How does a protein grip a surface where greasy side chains sit among charges and exposed backbone? It has to cover the nonpolar parts without stranding polar groups that would otherwise bond to water. That is the problem at this site on a (2Fe-2S) ferredoxin domain-containing protein from Galactobacillus timonensis.

The target sequence: MINVEICIGSACYVKGSSRIVEIMKEMVADHHWEDRVSLKGAFCMKACQAGMGLGVRVNGELLDGVTLENARSLVEAKVQELMV

The starting design, a helical minibinder of 94 residues: SEEAVFARYDEVMEKNSDKVLEFLKSDEAKKYLKEILGDKAEEFFRALEKAKDIEDLENIFFNFAKYINPENLSPRQRKILIEFKREIIEKFEN

This is the structural model for those sequences.
């Protein structure tokens, strides 16, 4: 089980983290990864304060530079790498 | 400013998660949440009643994320959300 955590804290919320949540749900559905990928929210990742973009962790690793435009491809690449 | 309120709320939530969880179940909090969530408020309240810890609260907010998306809130609802977060900050900032 690959764990994907999305920041749902207030600071990330104003930058569009609820949109990230929907993008990740679409990704899981499109790939049929429901049994391989766990999506969860987390209130505090401090990614925005550290300048790392929107807060997304994959198996505990905070991804750098996440935006609404690249979130799907960045997470897809990381998940596919971990599935090997 | 909104950004300052949101950052301070995150700090208060991190330090006081159990207390904030219990406050979210209160009648006072429900008044705010009804205005913000509209017809989804009752589902949210039922989920909150079952919540035991911060992880449960994270799951609830994750499942309701699109209903509190700023794109889906009216200017009035957004103002109420900000006031709600200020109230929580004031109650628990120590």
């Amino acid at each position: 089980m690959i764990n994907v955590e999305i920041c749902i804290g207030s600071a990330c919320y104003v930058k569009g983290s609820s949109r990230i949540v929907e993008i990740m749900k679409e990704m899981v559905a499109d790939h049929h990864w429901e049994d391989r990928v766990s999506l969860k929210g987390a209130f505090c990742m401090k990614a925005c304060q550290a300048g790392m973009g929107l807060g997304v962790r994959v198996n505990g690793e905070l991804l750098d530079g996440v935006t609404l435009e690249n979130a799907r491809s960045l997470v897809e690449a990381k998940v596919q790498e971990l599935m090997v | 400013s909104e950004e300052a309120v949101f950052a301070r709320y995150d700090e208060v939530m991190e330090k006081n998660s159990d207390k904030v969880l219990e406050f979210l179940k209160s009648d006072e909090a429900k008044k705010y949440l009804k205005e913000i969530l509209g017809d989804k408020a009752e589902e949210f309240f039922r989920a909150l009643e079952k919540a035991k810890d911060i992880e449960d609260l994270e799951n609830i907010f994750f499942n309701f994320a699109k209903y509190i998306n700023p794109e889906n809130l009216s200017p009035r609802q957004r103002k109420i959300l900000i006031e709600f977060k200020r109230e929580i900050i004031e109650k628990f900032e120590n």

Every structure and binding outcome here is a prediction, with no experimental measurement behind it. Each trial mutates the best design so far and is judged against it. Residues belong to the binder unless marked as the target's.

Is F6->Y expected to increase the binder's affinity for the target?

Result: No; no change is expected. This ring on helix 1 rests against target S10 and V14 either way, and tyrosine's hydroxyl finds no new partner. The mutation is not kept.

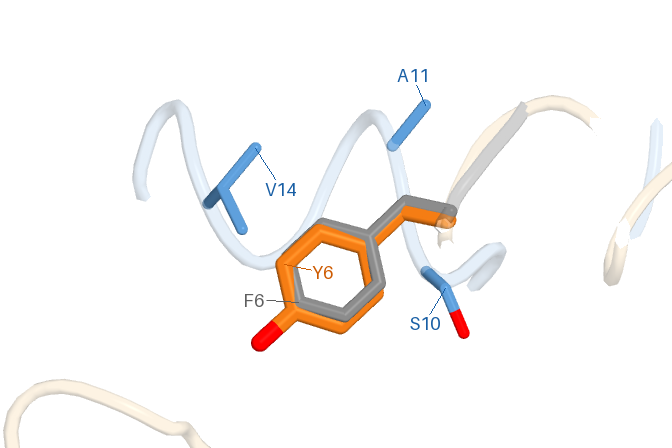
F6->Y beside target S10, A11 and V14, with the old side chain gray, the new one orange and target residues blue. Here and below, any dashes link polar atoms that lie close in one sampled model; the text goes by what most predictions agree on, which may be fewer bonds.

Should the M13->F/N59->R/E71->W variant bind worse than the best design so far?

Result: No, it is predicted to bind about the same. Position 13 still touches target F43, while R59 has no lasting contact. In the loop, W71 trades a salt bridge to target R19 for a hydrogen bond to the target's V14 backbone and packing against its K15, G16 and L68. The bridge from E55 to target K40 also goes. Gains and losses may cancel, and the starting design stays.

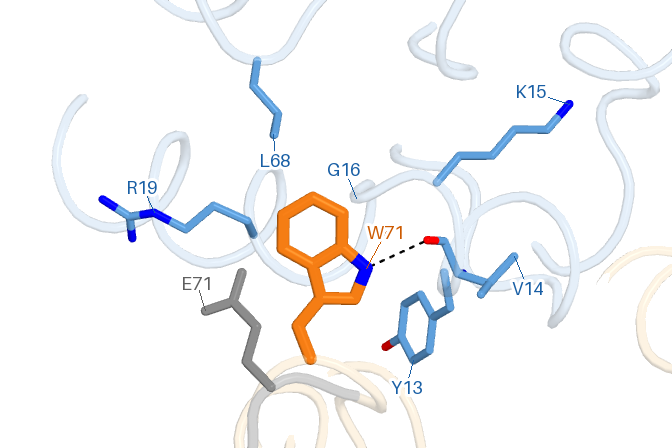
E71->W among target V14, K15, G16, R19 and L68.

What's the verdict on F61->L/F62->Q?

Result: Unfavorable, with far weaker predicted binding. On helix 4, F61 meets target F43, and F62 covers target V21, K25, L39, K40 and G41. The variant cannot be placed reliably, so its contacts are unknown. Polar glutamine may be a poor substitute for that broad ring, but the two mutations are not separated here.

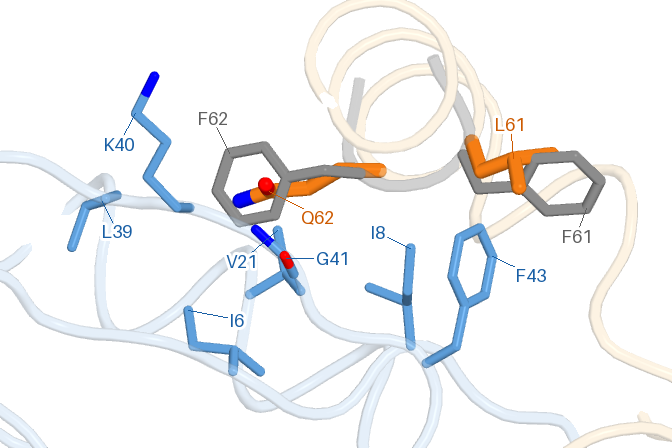
F61->L/F62->Q with target I8, V21, L39, K40 and F43.

Is L57->M expected to raise affinity?

Result: No; it is expected to stay level. Flexible methionine on helix 4 lies against target F43, as leucine does. The salt bridge from E14 to target K46 disappears at no evident net cost, and L57 stays.

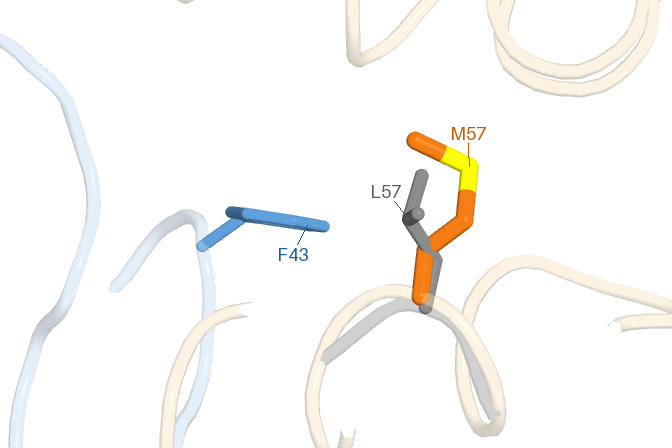
L57->M next to target F43.

Should we expect I68->L/N69->D to weaken binding?

Result: No, predicted binding is about the same. In the loop, L68 only grazes target Y13, where isoleucine sits more closely. D69 preserves asparagine's hydrogen bond and packing with target S18, as suits its similar shape. The pair is set aside.

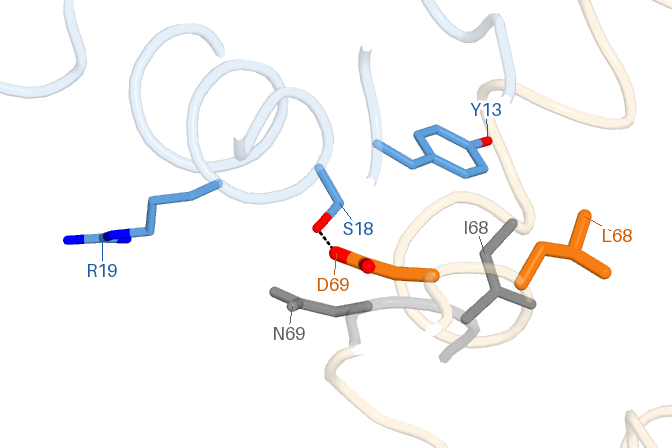
I68->L/N69->D near target Y13, S18 and R19.

How does D10->L/F61->M/K66->S/P70->L fare?

Result: Poorly, with far weaker predicted binding and no dependable bound arrangement. In the starting design, D10 hydrogen-bonds to the backbone of target S10 and A11, which a leucine side chain cannot do. That is a plausible cause, but the mutations also alter the partners of target F43 and Y13, at 61 and 70, and a glancing contact at 66.

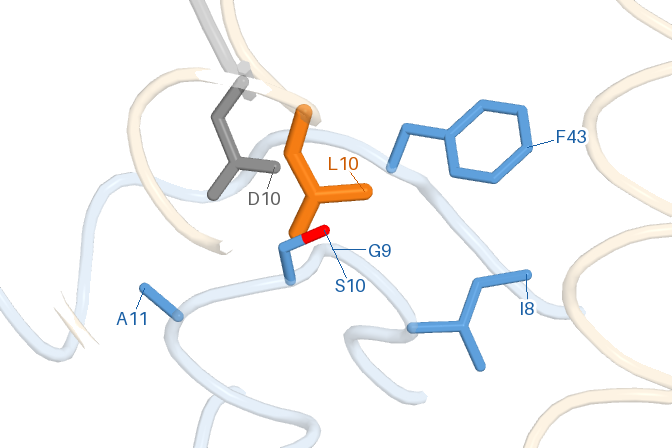
D10->L, laid onto the earlier design's pose, with target G9, S10, A11 and F43.

Is D10->T/F62->Y/K66->N/L73->I expected to increase affinity?

Result: No; a large decrease is expected. Again, the variant's position on the target is uncertain. K66 and L73 have little or no contact to lose, so suspicion falls on the other two. Threonine lacks aspartate's charge, and tyrosine brings a hydroxyl toward target V21 and L39, but neither explanation is tested alone.

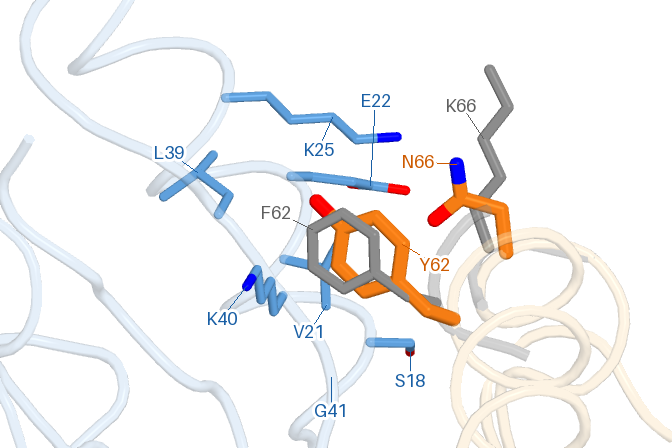
F62->Y/K66->N with target S18, V21, E22, K25 and L39.

Should the K85->H variant bind worse than the best design so far?

Result: No, it is predicted to bind better, and it is carried forward. On helix 5, histidine keeps lysine's hydrogen bond to target S10 but loses the packing against it. The contacts do not explain the gain, though a less flexible side chain may cost less to hold in place.

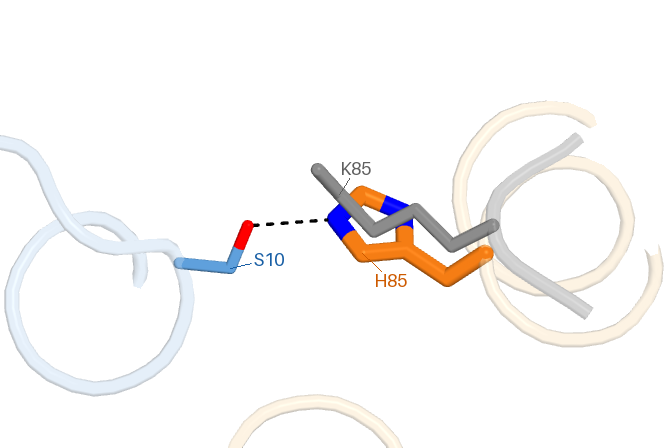
K85->H beside target S10.

What's the verdict on E11->Y/A65->Q?

Result: Neutral, with predicted binding unchanged. Position 11 on helix 1 stays out of the interface. On helix 4, Q65 gives up alanine's contacts with target Y13, reaches target I8 and adds hydrogen bonding to target S18. The exchange appears even, and neither mutation is kept.

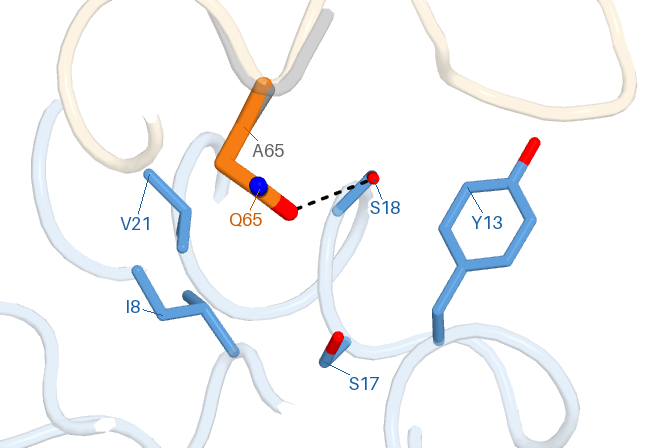
A65->Q among target I8, Y13, S18 and V21.

Is I54->F/F61->L/P70->L expected to strengthen binding?

Result: Yes, an increase is expected, and all three are carried forward. F54 still meets target F43, and L70 still covers target Y13 and V14. L61 keeps target F43 while adding packing with target I8 and a backbone hydrogen bond to target Y13.

Neighbors adjust too: E58 reaches target I8 and I68 gains a backbone hydrogen bond to target S18, while L57 leaves target F43 and E55 loses its salt bridge. Helix 4 may be settling differently, but this trial alone cannot assign the credit.

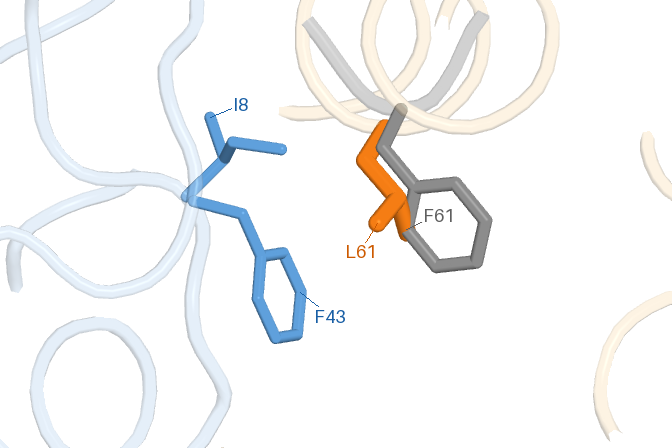
F61->L with target I8 and F43.

Should the reversal L61->F make binding worse?

Result: Yes, predicted binding is worse. Phenylalanine retains target F43 and the backbone bond to target Y13 but loses target I8. Restored packing by L57 and E58 does not compensate. This single mutation shows that leucine is preferred in this design, probably because its branched shape fits better beside target I8.

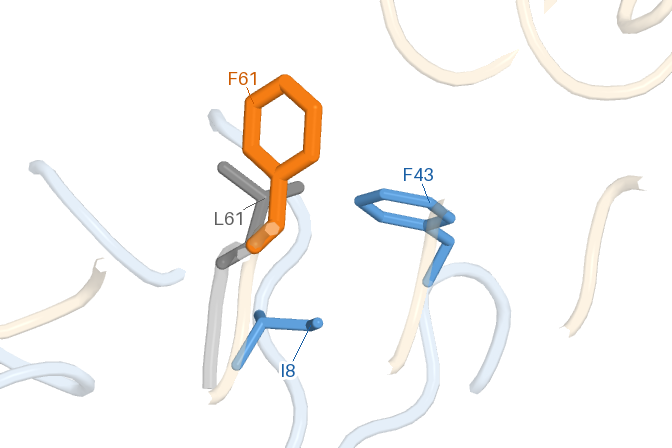
L61->F with target I8 and F43.

What's the verdict on E58->K/N69->D?

Result: Favorable: predicted binding improves, and both are kept. K58 lies against target I8 and F43, although glutamate's hydrogen bond to the latter's backbone is gone. Position 69 loses its faint touch on target S18, and F62 gains a backbone hydrogen bond to target K25. Lysine's long hydrocarbon stem may suit its nonpolar neighbors, but its effect is not isolated.

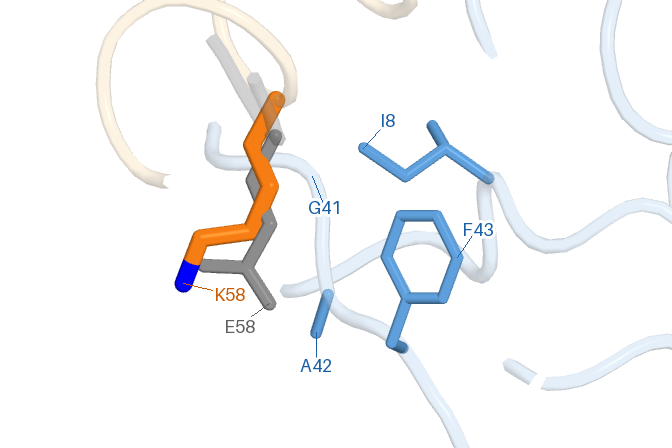
E58->K beside target I8, G41, A42 and F43.

Is F6->Y/N16->K/K34->R/I68->L expected to increase affinity?

Result: Yes, an increase is expected, and all four join the best design so far. Y6 keeps the contacts with target S10, A11 and V14, and L68 those with target Y13 and S18. Positions 16 and 34, on helices 1 and 2, remain without a stable target partner, while E71 loses its salt bridge to target R19. These contacts leave the gain unexplained, and the mutations at 6 and 68 both appear in earlier neutral trials.

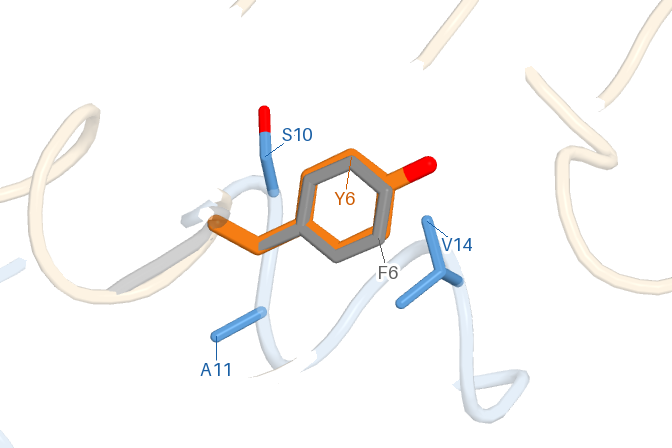
F6->Y against target S10, A11 and V14.

Should the F54->V/F62->W/A65->F/L70->Y variant bind worse?

Result: Yes, it is predicted to bind worse. V54 and Y70 keep the same partners, W62 extends to target I6 and G41, and F65 adds target I8, Y13 and S17. However, position 62 loses its backbone bond to target K25, and L61 loses both target I8 and its bond to target Y13. The larger rings may displace L61, a reminder that added contacts can come at a neighbor's expense.

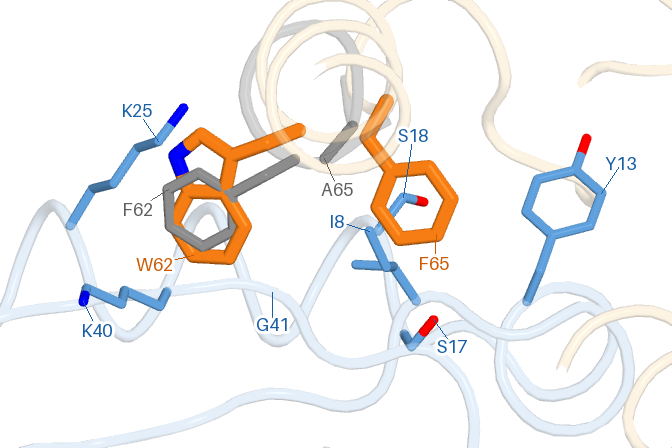
F62->W/A65->F with target I8, Y13, S17, K25 and G41.

How does Y6->F/L61->F/H85->M fare?

Result: Poorly, with far weaker predicted binding. F6 keeps its packing and adds a backbone hydrogen bond to target S10. But F61 again misses target I8, and M85 touches target S10 without histidine's hydrogen bond. Elsewhere, E3 loses its salt bridge to target K15, and D10 loses some packing. The earlier reversal implicates F61, and methionine may add to the damage.

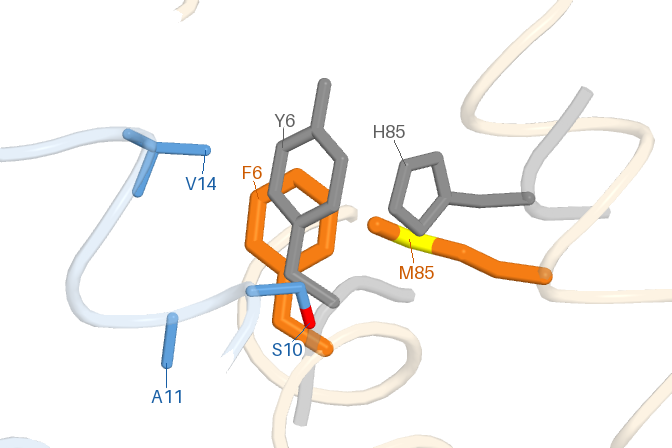
Y6->F/H85->M around target S10, A11 and V14.

Is K58->F/L68->W/L70->W/E71->H expected to raise affinity?

Result: No; a large decrease is expected. F58 still meets target I8 and F43, and both tryptophans pack against target Y13 and form backbone hydrogen bonds with it. H71 shifts from target G16 to target R19, which also gains a salt bridge from D69. Yet L61 loses its hold on target Y13 and F43, and the backbone bonds to target S18 and K25 vanish. So much added bulk may unseat helix 4.

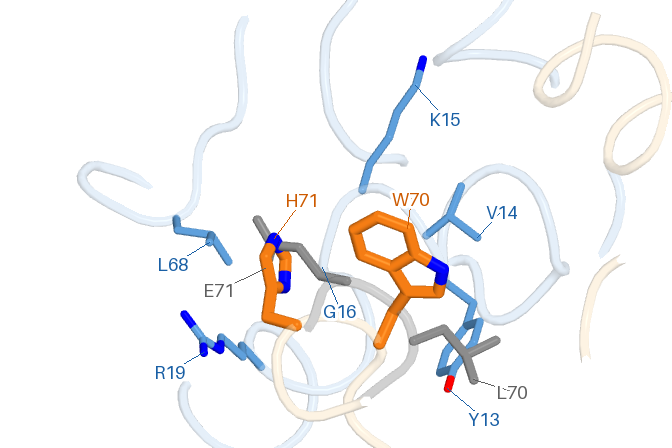
L70->W/E71->H near target Y13, V14, G16 and R19.

Should F62->I/L70->P bind worse than the best design so far?

Result: Yes, it is predicted to bind far worse. I62 keeps target V21, L39 and K40 and gains target I8, but no longer reaches target K25. P70 holds target V14 and lets go of target Y13, while Y9 and D10 lose packing with target S10. Both smaller side chains may cover their patches less well, though their shares of the loss are unknown.

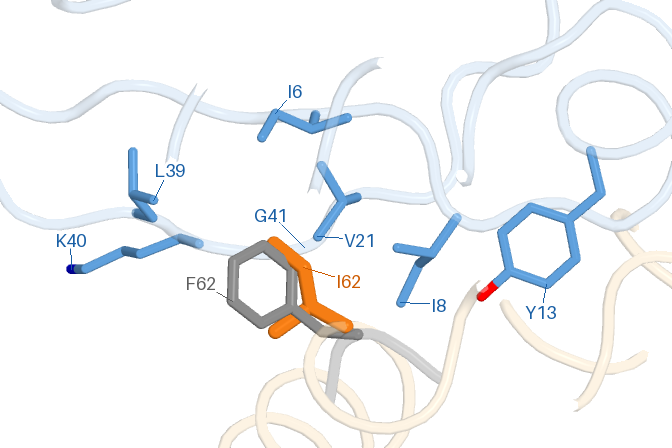
F62->I among target I8, V21, L39 and K40.

The overall best design carries F6->Y/N16->K/K34->R/I54->F/E58->K/F61->L/I68->L/N69->D/P70->L/K85->H. It is predicted to bind far better than the starting design, and its interface is modelled with confidence.

Its sequence: SEEAVYARYDEVMEKKSDKVLEFLKSDEAKKYLREILGDKAEEFFRALEKAKDFEDLKNILFNFAKYLDLENLSPRQRKILIEFHREIIEKFEN

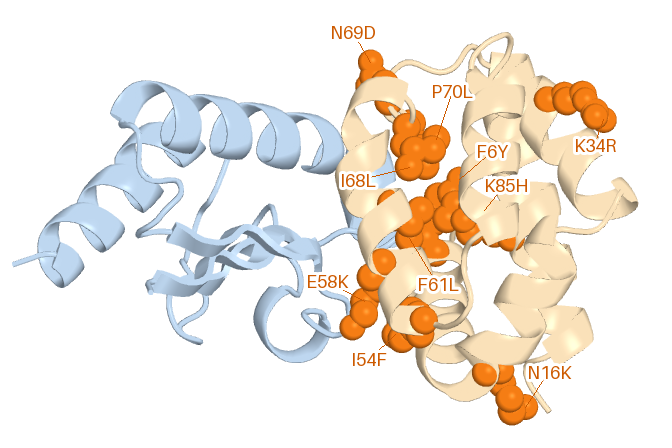
The whole final complex, with the target pale blue, the binder pale orange and side chains that differ from the start as orange spheres.

So what does this target want? The predictions favor a closely fitted nonpolar face on helix 4. F54, K58 and L61 gather around target F43, helped by M13 from helix 1, and K58 and L61 also reach target I8. Leucine over phenylalanine at 61 is directly supported. At 62, phenylalanine spans target V21, K25, L39 and K40, and every variant replacing it fares worse, though always with other mutations present. A small alanine suffices at 65, and leucines at 68 and 70 cover target Y13.

Around target S10, the predictions favor hydrogen bonding: histidine at 85, supported by a single mutation, and probably aspartate at 10, which engages the target backbone. An aromatic ring at 6 covers the neighboring target A11 and V14.

The predictions argue against stripping out those polar groups, or crowding several large rings onto helix 4 and the loop after it. The salt bridges from E55 and E71 appear expendable, and extra contacts seem to be worth little when they disturb the fit of L61 and F62.